The binder covered a largely helical surface of the bacterial protein GrpE, lined with hydrophobic side chains and edged by a loop. It was an 89-residue minibinder built from two helices. All structures were computed, and whether a change strengthened, weakened or preserved binding was likewise predicted rather than measured.

Target sequence: MTDDNTQDQTQDDSTNELDQIREELEQMTETAKRALADLQNFKRHSEEQRAELGIFANIQLLNALFPTIDNFSRAFEHVPEEIAEHDFIKSMRTVQESFMQTLKNLGLQPIDQTEIPVDPNMHEVLMEGEGPAGQVIQIFEIGYSFNGKTVRPAKVQVGKA

Starting binder, the initial lead: MKDKLLKEYAEFMEDALEDSFEEIEEAYKKYKKLLEELEKDDDDDDDSDDEKDDLKIYLKIIEAFYEFLKDAKELLKELKEELKKEKDK

Predicted starting complex, target first:
Amino acid sequence: MTDDNTQDQTQDDSTNELDQIREELEQMTETAKRALADLQNFKRHSEEQRAELGIFANIQLLNALFPTIDNFSRAFEHVPEEIAEHDFIKSMRTVQESFMQTLKNLGLQPIDQTEIPVDPNMHEVLMEGEGPAGQVIQIFEIGYSFNGKTVRPAKVQVGKA
Amino acid sequence: MKDKLLKEYAEFMEDALEDSFEEIEEAYKKYKKLLEELEKDDDDDDDSDDEKDDLKIYLKIIEAFYEFLKDAKELLKELKEELKKEKDK
């Protein structure tokens, strides 16, 4: 014999509160499952991006660093004579020179030669001027290569044909 | 006249360094973590050695840049303290 009357009696207050609590728990559980799935997808994407960290991404990082190097090099080209022998200037120059030597030891090569043929892989021509046709006459901004790959081309003046 | 020139020069350098310091710290932490994960993953396997060597060199470049920024910032701090003492005379 069925107990249909008993089931109807359990629907009033206690059943509604239990059903509401169960529904809230289920929603929180689904929210947590969704958040965990999003985290796992983010971790998977991060691992795929790490595997795609090739020489290109590291060249982009190096290009973000070079403006600071350029600013310091320019600063030391324009040190007023009045302060050039101050201990601060000497110490800062030593720090910068040691840093640049470390970069060279790690494989960073300047692109700063003149009187060589222009090479589109190494040079960005900004203007033409007097001099042997097709040769680098002047360097406006030093470039850099890393292990044979140009990270930043040198900005140059080329001789007129 | 010298103290004013030194202060202007130091402020110029400090401004240029500050923007770079946060980027370099983030890059340093990221690439150091990547290298540590690759070294845990068995360095004696053959085919990944070139990629690990490149990452080690890039990390060394980032480390050199981080140390340069740190040393430069310490020198700037020392100069500011020196100039403050002379101004108080």

The first mutant changed the binder's alanine 64 to asparagine, phenylalanine 65 to leucine and phenylalanine 68 to valine. All the original residues touched target Phe99, and the rings also reached target Leu65 and Phe72, respectively. Probably, these changes left the binder holding the target far less tightly. No reliable bound structure emerged, perhaps because smaller side chains and a polar amide suited this hydrophobic patch poorly.

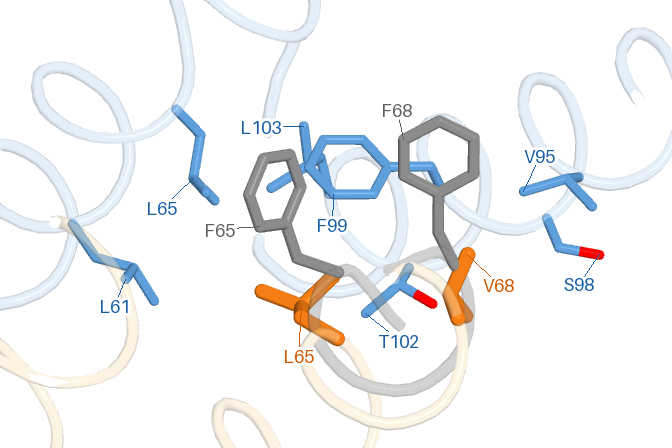
Phenylalanine 65 to leucine and phenylalanine 68 to valine near target Leu65, Val95 and Phe99, with old side chains gray, new ones orange and target residues blue. In every panel, a dashed line is a polar contact in that particular model; a bond that most other predictions lack is treated as absent in the text.

The second mutant paired phenylalanine 65 to leucine with glutamate 82 to isoleucine. The ring had lain against target Leu65, Ile69 and Phe99, while the glutamate grazed target His86. The effect on binding was a probable impairment. The leucine no longer reached Ile69 and the isoleucine found no lasting partner, so reduced packing may have contributed.

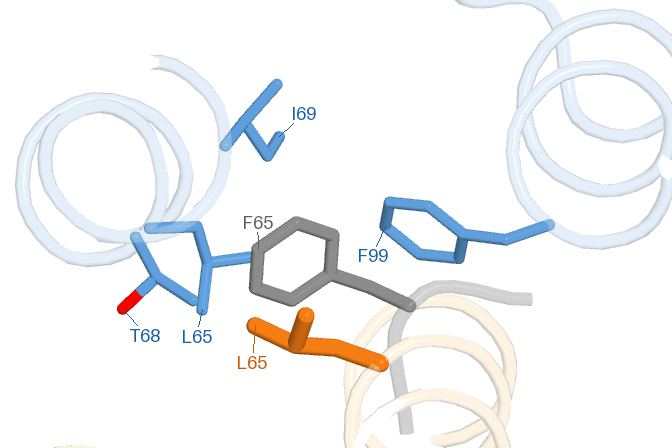
Phenylalanine 65 to leucine among target Leu65, Thr68, Ile69 and Phe99.

Phenylalanine 65 to leucine was next combined with leucine 6 to tyrosine, at a position touching target Ile83 and His86. The predicted outcome was a large loss of binding. The model could not place the binder with confidence, which left the cause unresolved.

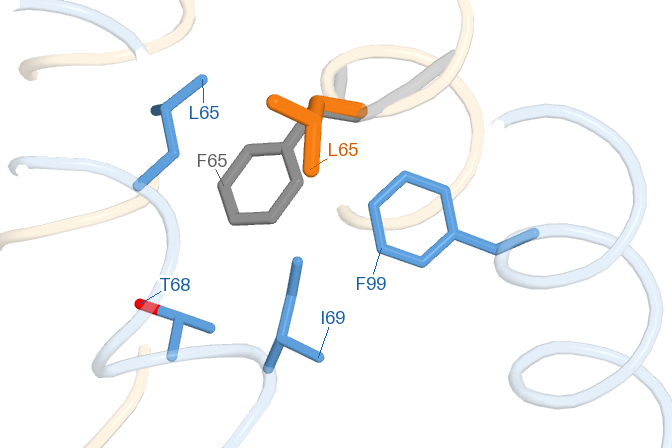
Phenylalanine 65 to leucine, laid onto the earlier design's pose, near target Leu65, Ile69 and Phe99.

Another mutant carried glutamate 37 to lysine, phenylalanine 68 to methionine and leucine 75 to methionine. The glutamate had no regular partner, the ring met target Phe72, Val95, Gln96 and Phe99, and the leucine met target Phe88, Ser91 and Met92. In the model, this combination tended to worsen binding greatly. Its placement was uncertain; flexible methionines may have filled these sites less well.

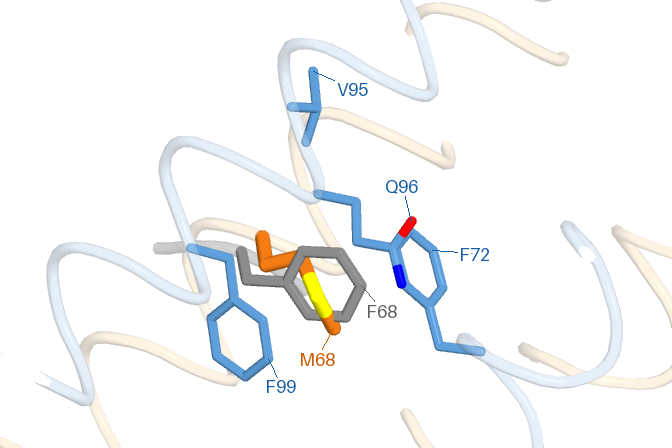
Phenylalanine 68 to methionine among target Phe72, Val95, Gln96 and Phe99.

Leucine 6 to methionine, isoleucine 24 to tryptophan and leucine 75 to tyrosine followed, at positions resting on target Ile83, Leu65 and Phe88, respectively. With these changes, the modelled complex seemed much more loosely bound. Again there was no dependable structure, although crowding by the larger rings was a plausible cause.

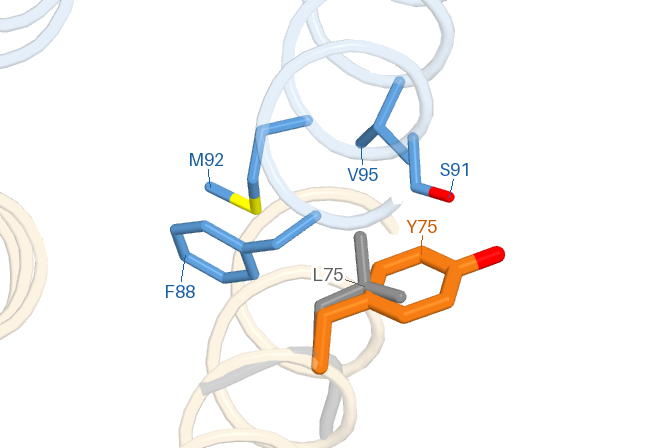
Leucine 75 to tyrosine beside target Phe88, Ser91, Met92 and Val95.

The sixth mutant comprised leucine 55 to alanine, leucine 76 to phenylalanine and leucine 79 to proline. Binder Leu55 had no steady target contact, Leu76 touched target Phe88 and Met92, and Leu79 touched Phe88. The changes compromised predicted affinity. The new ring and the proline kept those partners, but binder Ala64 lost target Thr102. Proline lacks a backbone hydrogen-bond donor and may have disturbed the helix.

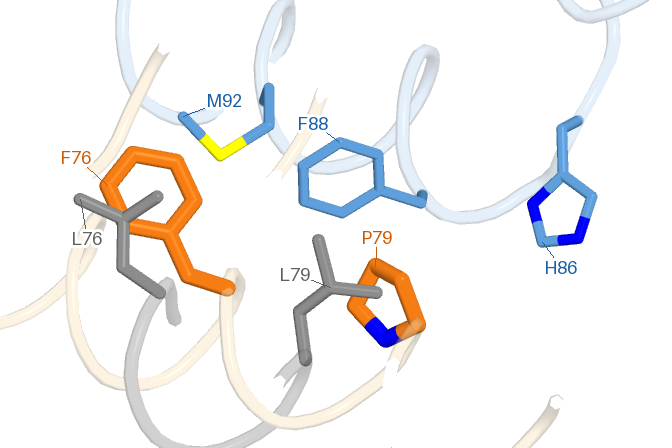
Leucine 76 to phenylalanine and leucine 79 to proline near target His86, Phe88 and Met92.

Aspartate 45 to serine, in a binder loop without steady target contact, was then paired with leucine 76 to isoleucine, against target Phe88 and Met92. The pair probably left the binder gripping the target far more tightly, and this mutant became the current lead. The isoleucine kept the same partners, and the serine gained none. Elsewhere, binder Ala16 gained a backbone hydrogen bond to target Thr68 and contact with Phe72, while binder Ser20 bonded to the backbone of target Ala64. A subtle reseating of the helices may have helped, though neither change could be credited alone.

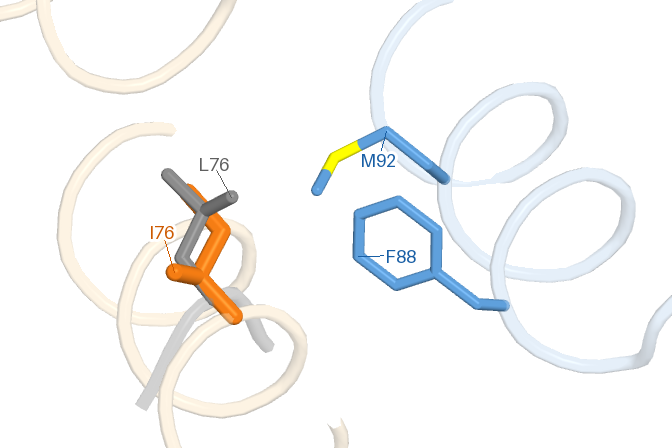
Leucine 76 to isoleucine against target Phe88 and Met92.

The next mutant introduced aspartate 41 to glutamate and aspartate 47 to glycine; only the former residue had even brushed the target, at Arg50. For binding, the pair was a probable wash, and the current lead stood. Neither replacement made a lasting contact, consistent with peripheral positions.

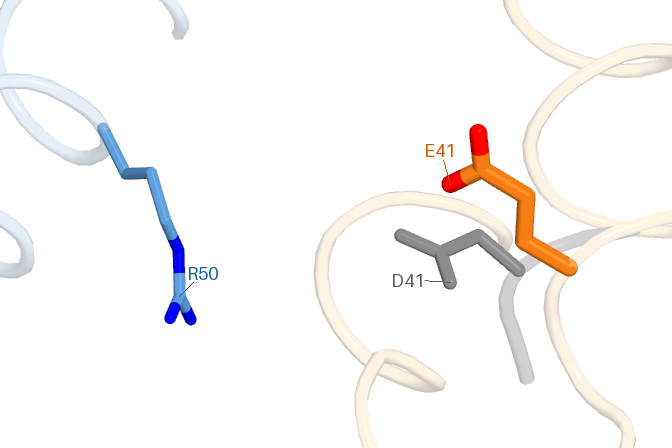
Aspartate 41 to glutamate near target Arg50.

Alanine 16 to glycine, isoleucine 61 to threonine and phenylalanine 65 to glutamine came next. The alanine had touched target Thr68, Asn71 and Phe72, the isoleucine target Leu61, Leu103, Leu106 and Phe146, and the ring target Leu65, Thr68 and Phe99. The computed outcome was a loss of binding. The glycine lost its contacts and the threonine lost Leu61. The glutamine formed hydrogen bonds to target Thr68 and the Ala64 backbone, but these apparently could not offset the reduced hydrophobic packing.

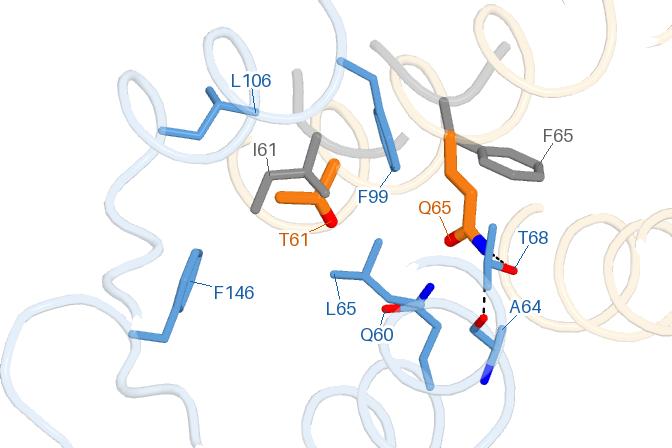
Isoleucine 61 to threonine and phenylalanine 65 to glutamine near target Ala64, Thr68, Phe99 and Phe146.

The tenth mutant joined leucine 34 to glycine, at a position then without a steady partner, to leucine 79 to glutamine, beside target Phe88. These changes tended to worsen predicted binding. The glutamine still touched Phe88, but the binder shifted and its Leu6 lost target Ile89. Glycine may have loosened the helix, and an amide may have suited the aromatic neighbour poorly.

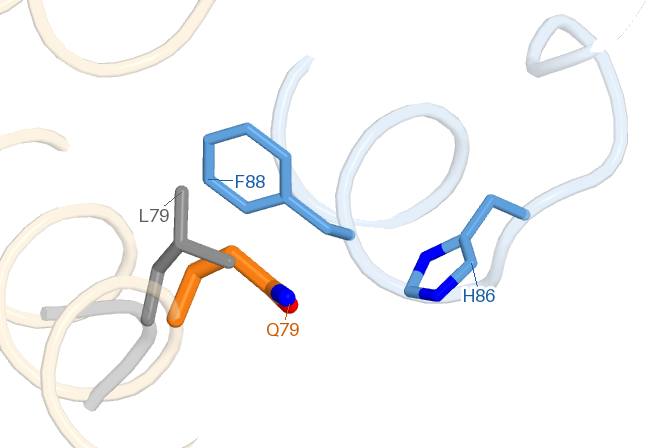
Leucine 79 to glutamine beside target His86 and Phe88.

A further mutant held alanine 10 to arginine, phenylalanine 68 to methionine and alanine 72 to glycine. The alanines had rested on target Phe88 and Met92, respectively, and the ring between target Phe72, Val95, Gln96 and Phe99. The computed complex seemed far more loosely bound. The arginine and glycine only skimmed their partners, and the methionine lost Gln96, suggesting a less snug fit across the hydrophobic face.

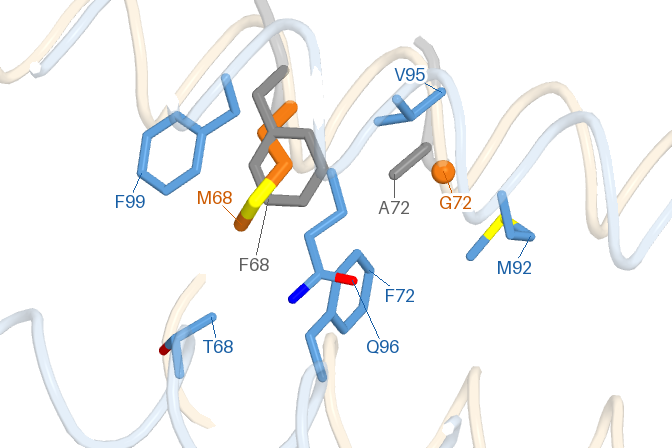
Phenylalanine 68 to methionine and alanine 72 to glycine near target Phe72, Met92, Gln96 and Phe99.

Lysine 2 to tyrosine, alanine 16 to isoleucine and leucine 79 to tyrosine were then combined. The lysine had touched target Glu82 and Ile83, the alanine had bonded through its backbone to target Thr68, and the leucine had met target Phe88. The changes severely compromised predicted affinity. Although binder Tyr79 also reached target His86, the Thr68 bond vanished, as did the bond from binder Ser20 to target Ala64. The bulkier isoleucine may have held the helix away.

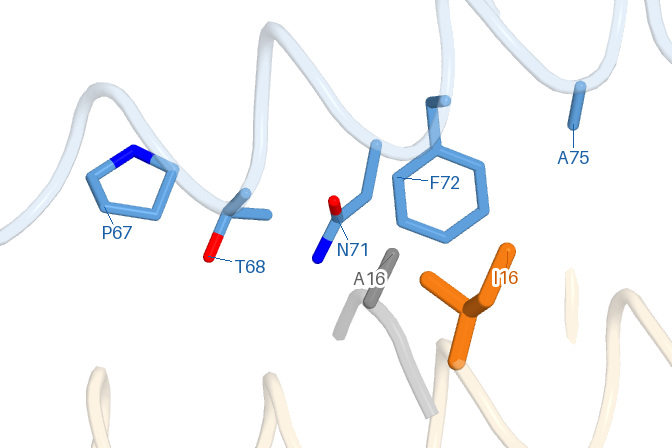
Alanine 16 to isoleucine near target Thr68, Asn71 and Phe72.

The thirteenth mutant carried lysine 2 to isoleucine, aspartate 19 to leucine and glutamate 51 to leucine. The lysine lay against target Glu82 and Ile83, the aspartate had no steady partner, and the glutamate formed a salt bridge with target Arg50. Probably, these changes left the binder more tightly bound, and the mutant became the current lead. Binder Ile2 only grazed its partners, Leu19 newly covered target Pro67, and Leu51 stayed against Arg50 without the salt bridge. Added hydrophobic contact at the rim may have outweighed the lost charge pairing.

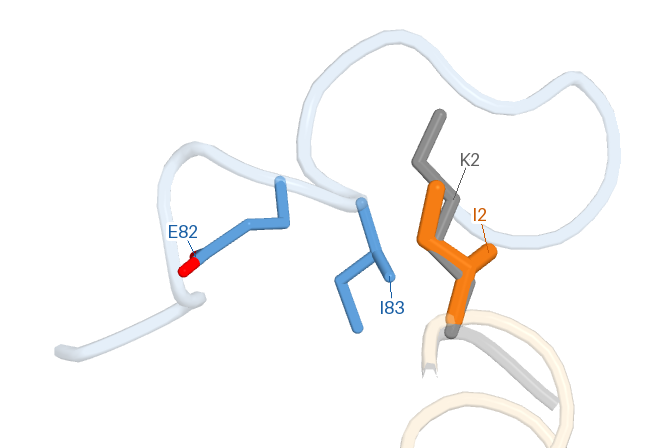
Lysine 2 to isoleucine beside target Glu82 and Ile83.

Leucine 5 to glutamate and tyrosine 58 to asparagine replaced residues touching, respectively, target Ile83 and target Ala57, Asn58 and Leu61. The effect on binding was a probable wash, and the changes were not retained. The glutamate touched target Pro80 and Ile83 but approached the like-charged Glu82, while the asparagine hydrogen-bonded to target Asn58. Gains and losses may have cancelled.

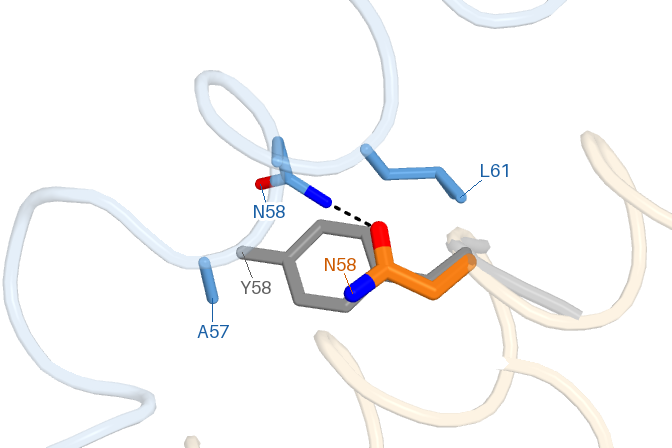
Tyrosine 58 to asparagine near target Ala57, Asn58 and Leu61.

Leucine 5 to glutamate, at the contact with target Ile83, was also paired with aspartate 50 to glutamate, which replaced a residue with no steady partner. The predicted outcome was a loss of binding. Binder Glu5 again approached target Glu82, but here without packing against Pro80 or Ile83, so the repulsion may have gone uncompensated.

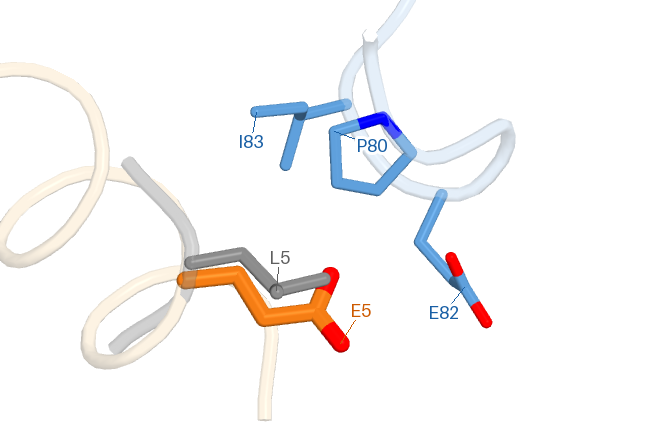
Leucine 5 to glutamate near target Pro80, Glu82 and Ile83.

The best design overall was the thirteenth mutant, predicted to bind far better than the starting binder through a confidently modelled interface. It retained lysine 2 to isoleucine, aspartate 19 to leucine, aspartate 45 to serine, glutamate 51 to leucine and leucine 76 to isoleucine.

Final sequence: MIDKLLKEYAEFMEDALELSFEEIEEAYKKYKKLLEELEKDDDDSDDSDDLKDDLKIYLKIIEAFYEFLKDAKELIKELKEELKKEKDK

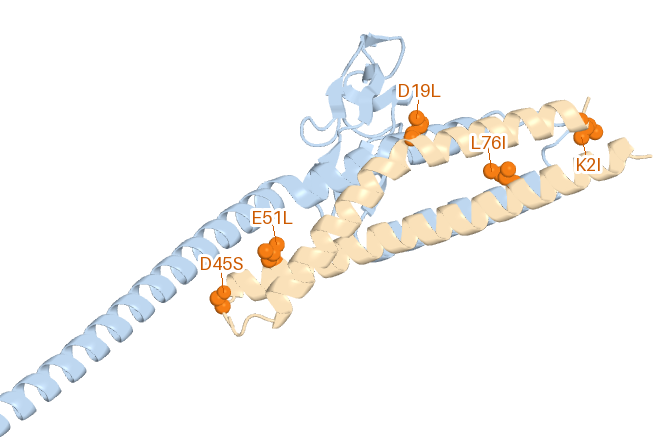
The final complex, with the target pale blue, the binder pale orange and side chains differing from the start as orange spheres.

Because changes always came in groups, preferences at single positions remained inferences. The predictions favored a continuous hydrophobic face: binder Phe65 and Phe68 around target Phe99, Ile61 against target Leu106 and Phe146, and Met13, Leu75, Ile76 and Leu79 around target Phe88. Binder Leu6 and Tyr9 covered the target loop near Ile83. Small alanines suited binder positions 10, 16 and 72, with Ala16 and Ser20 hydrogen-bonding to target Thr68, and leucines suited the rim at target Pro67 and Arg50. The predictions disfavored replacing the central phenylalanines with smaller, flexible or polar side chains, adding bulk at binder positions 16 and 75, and putting glycine or proline into the contacting helical segments. More tentatively, they argued against an acidic side chain beside target Glu82.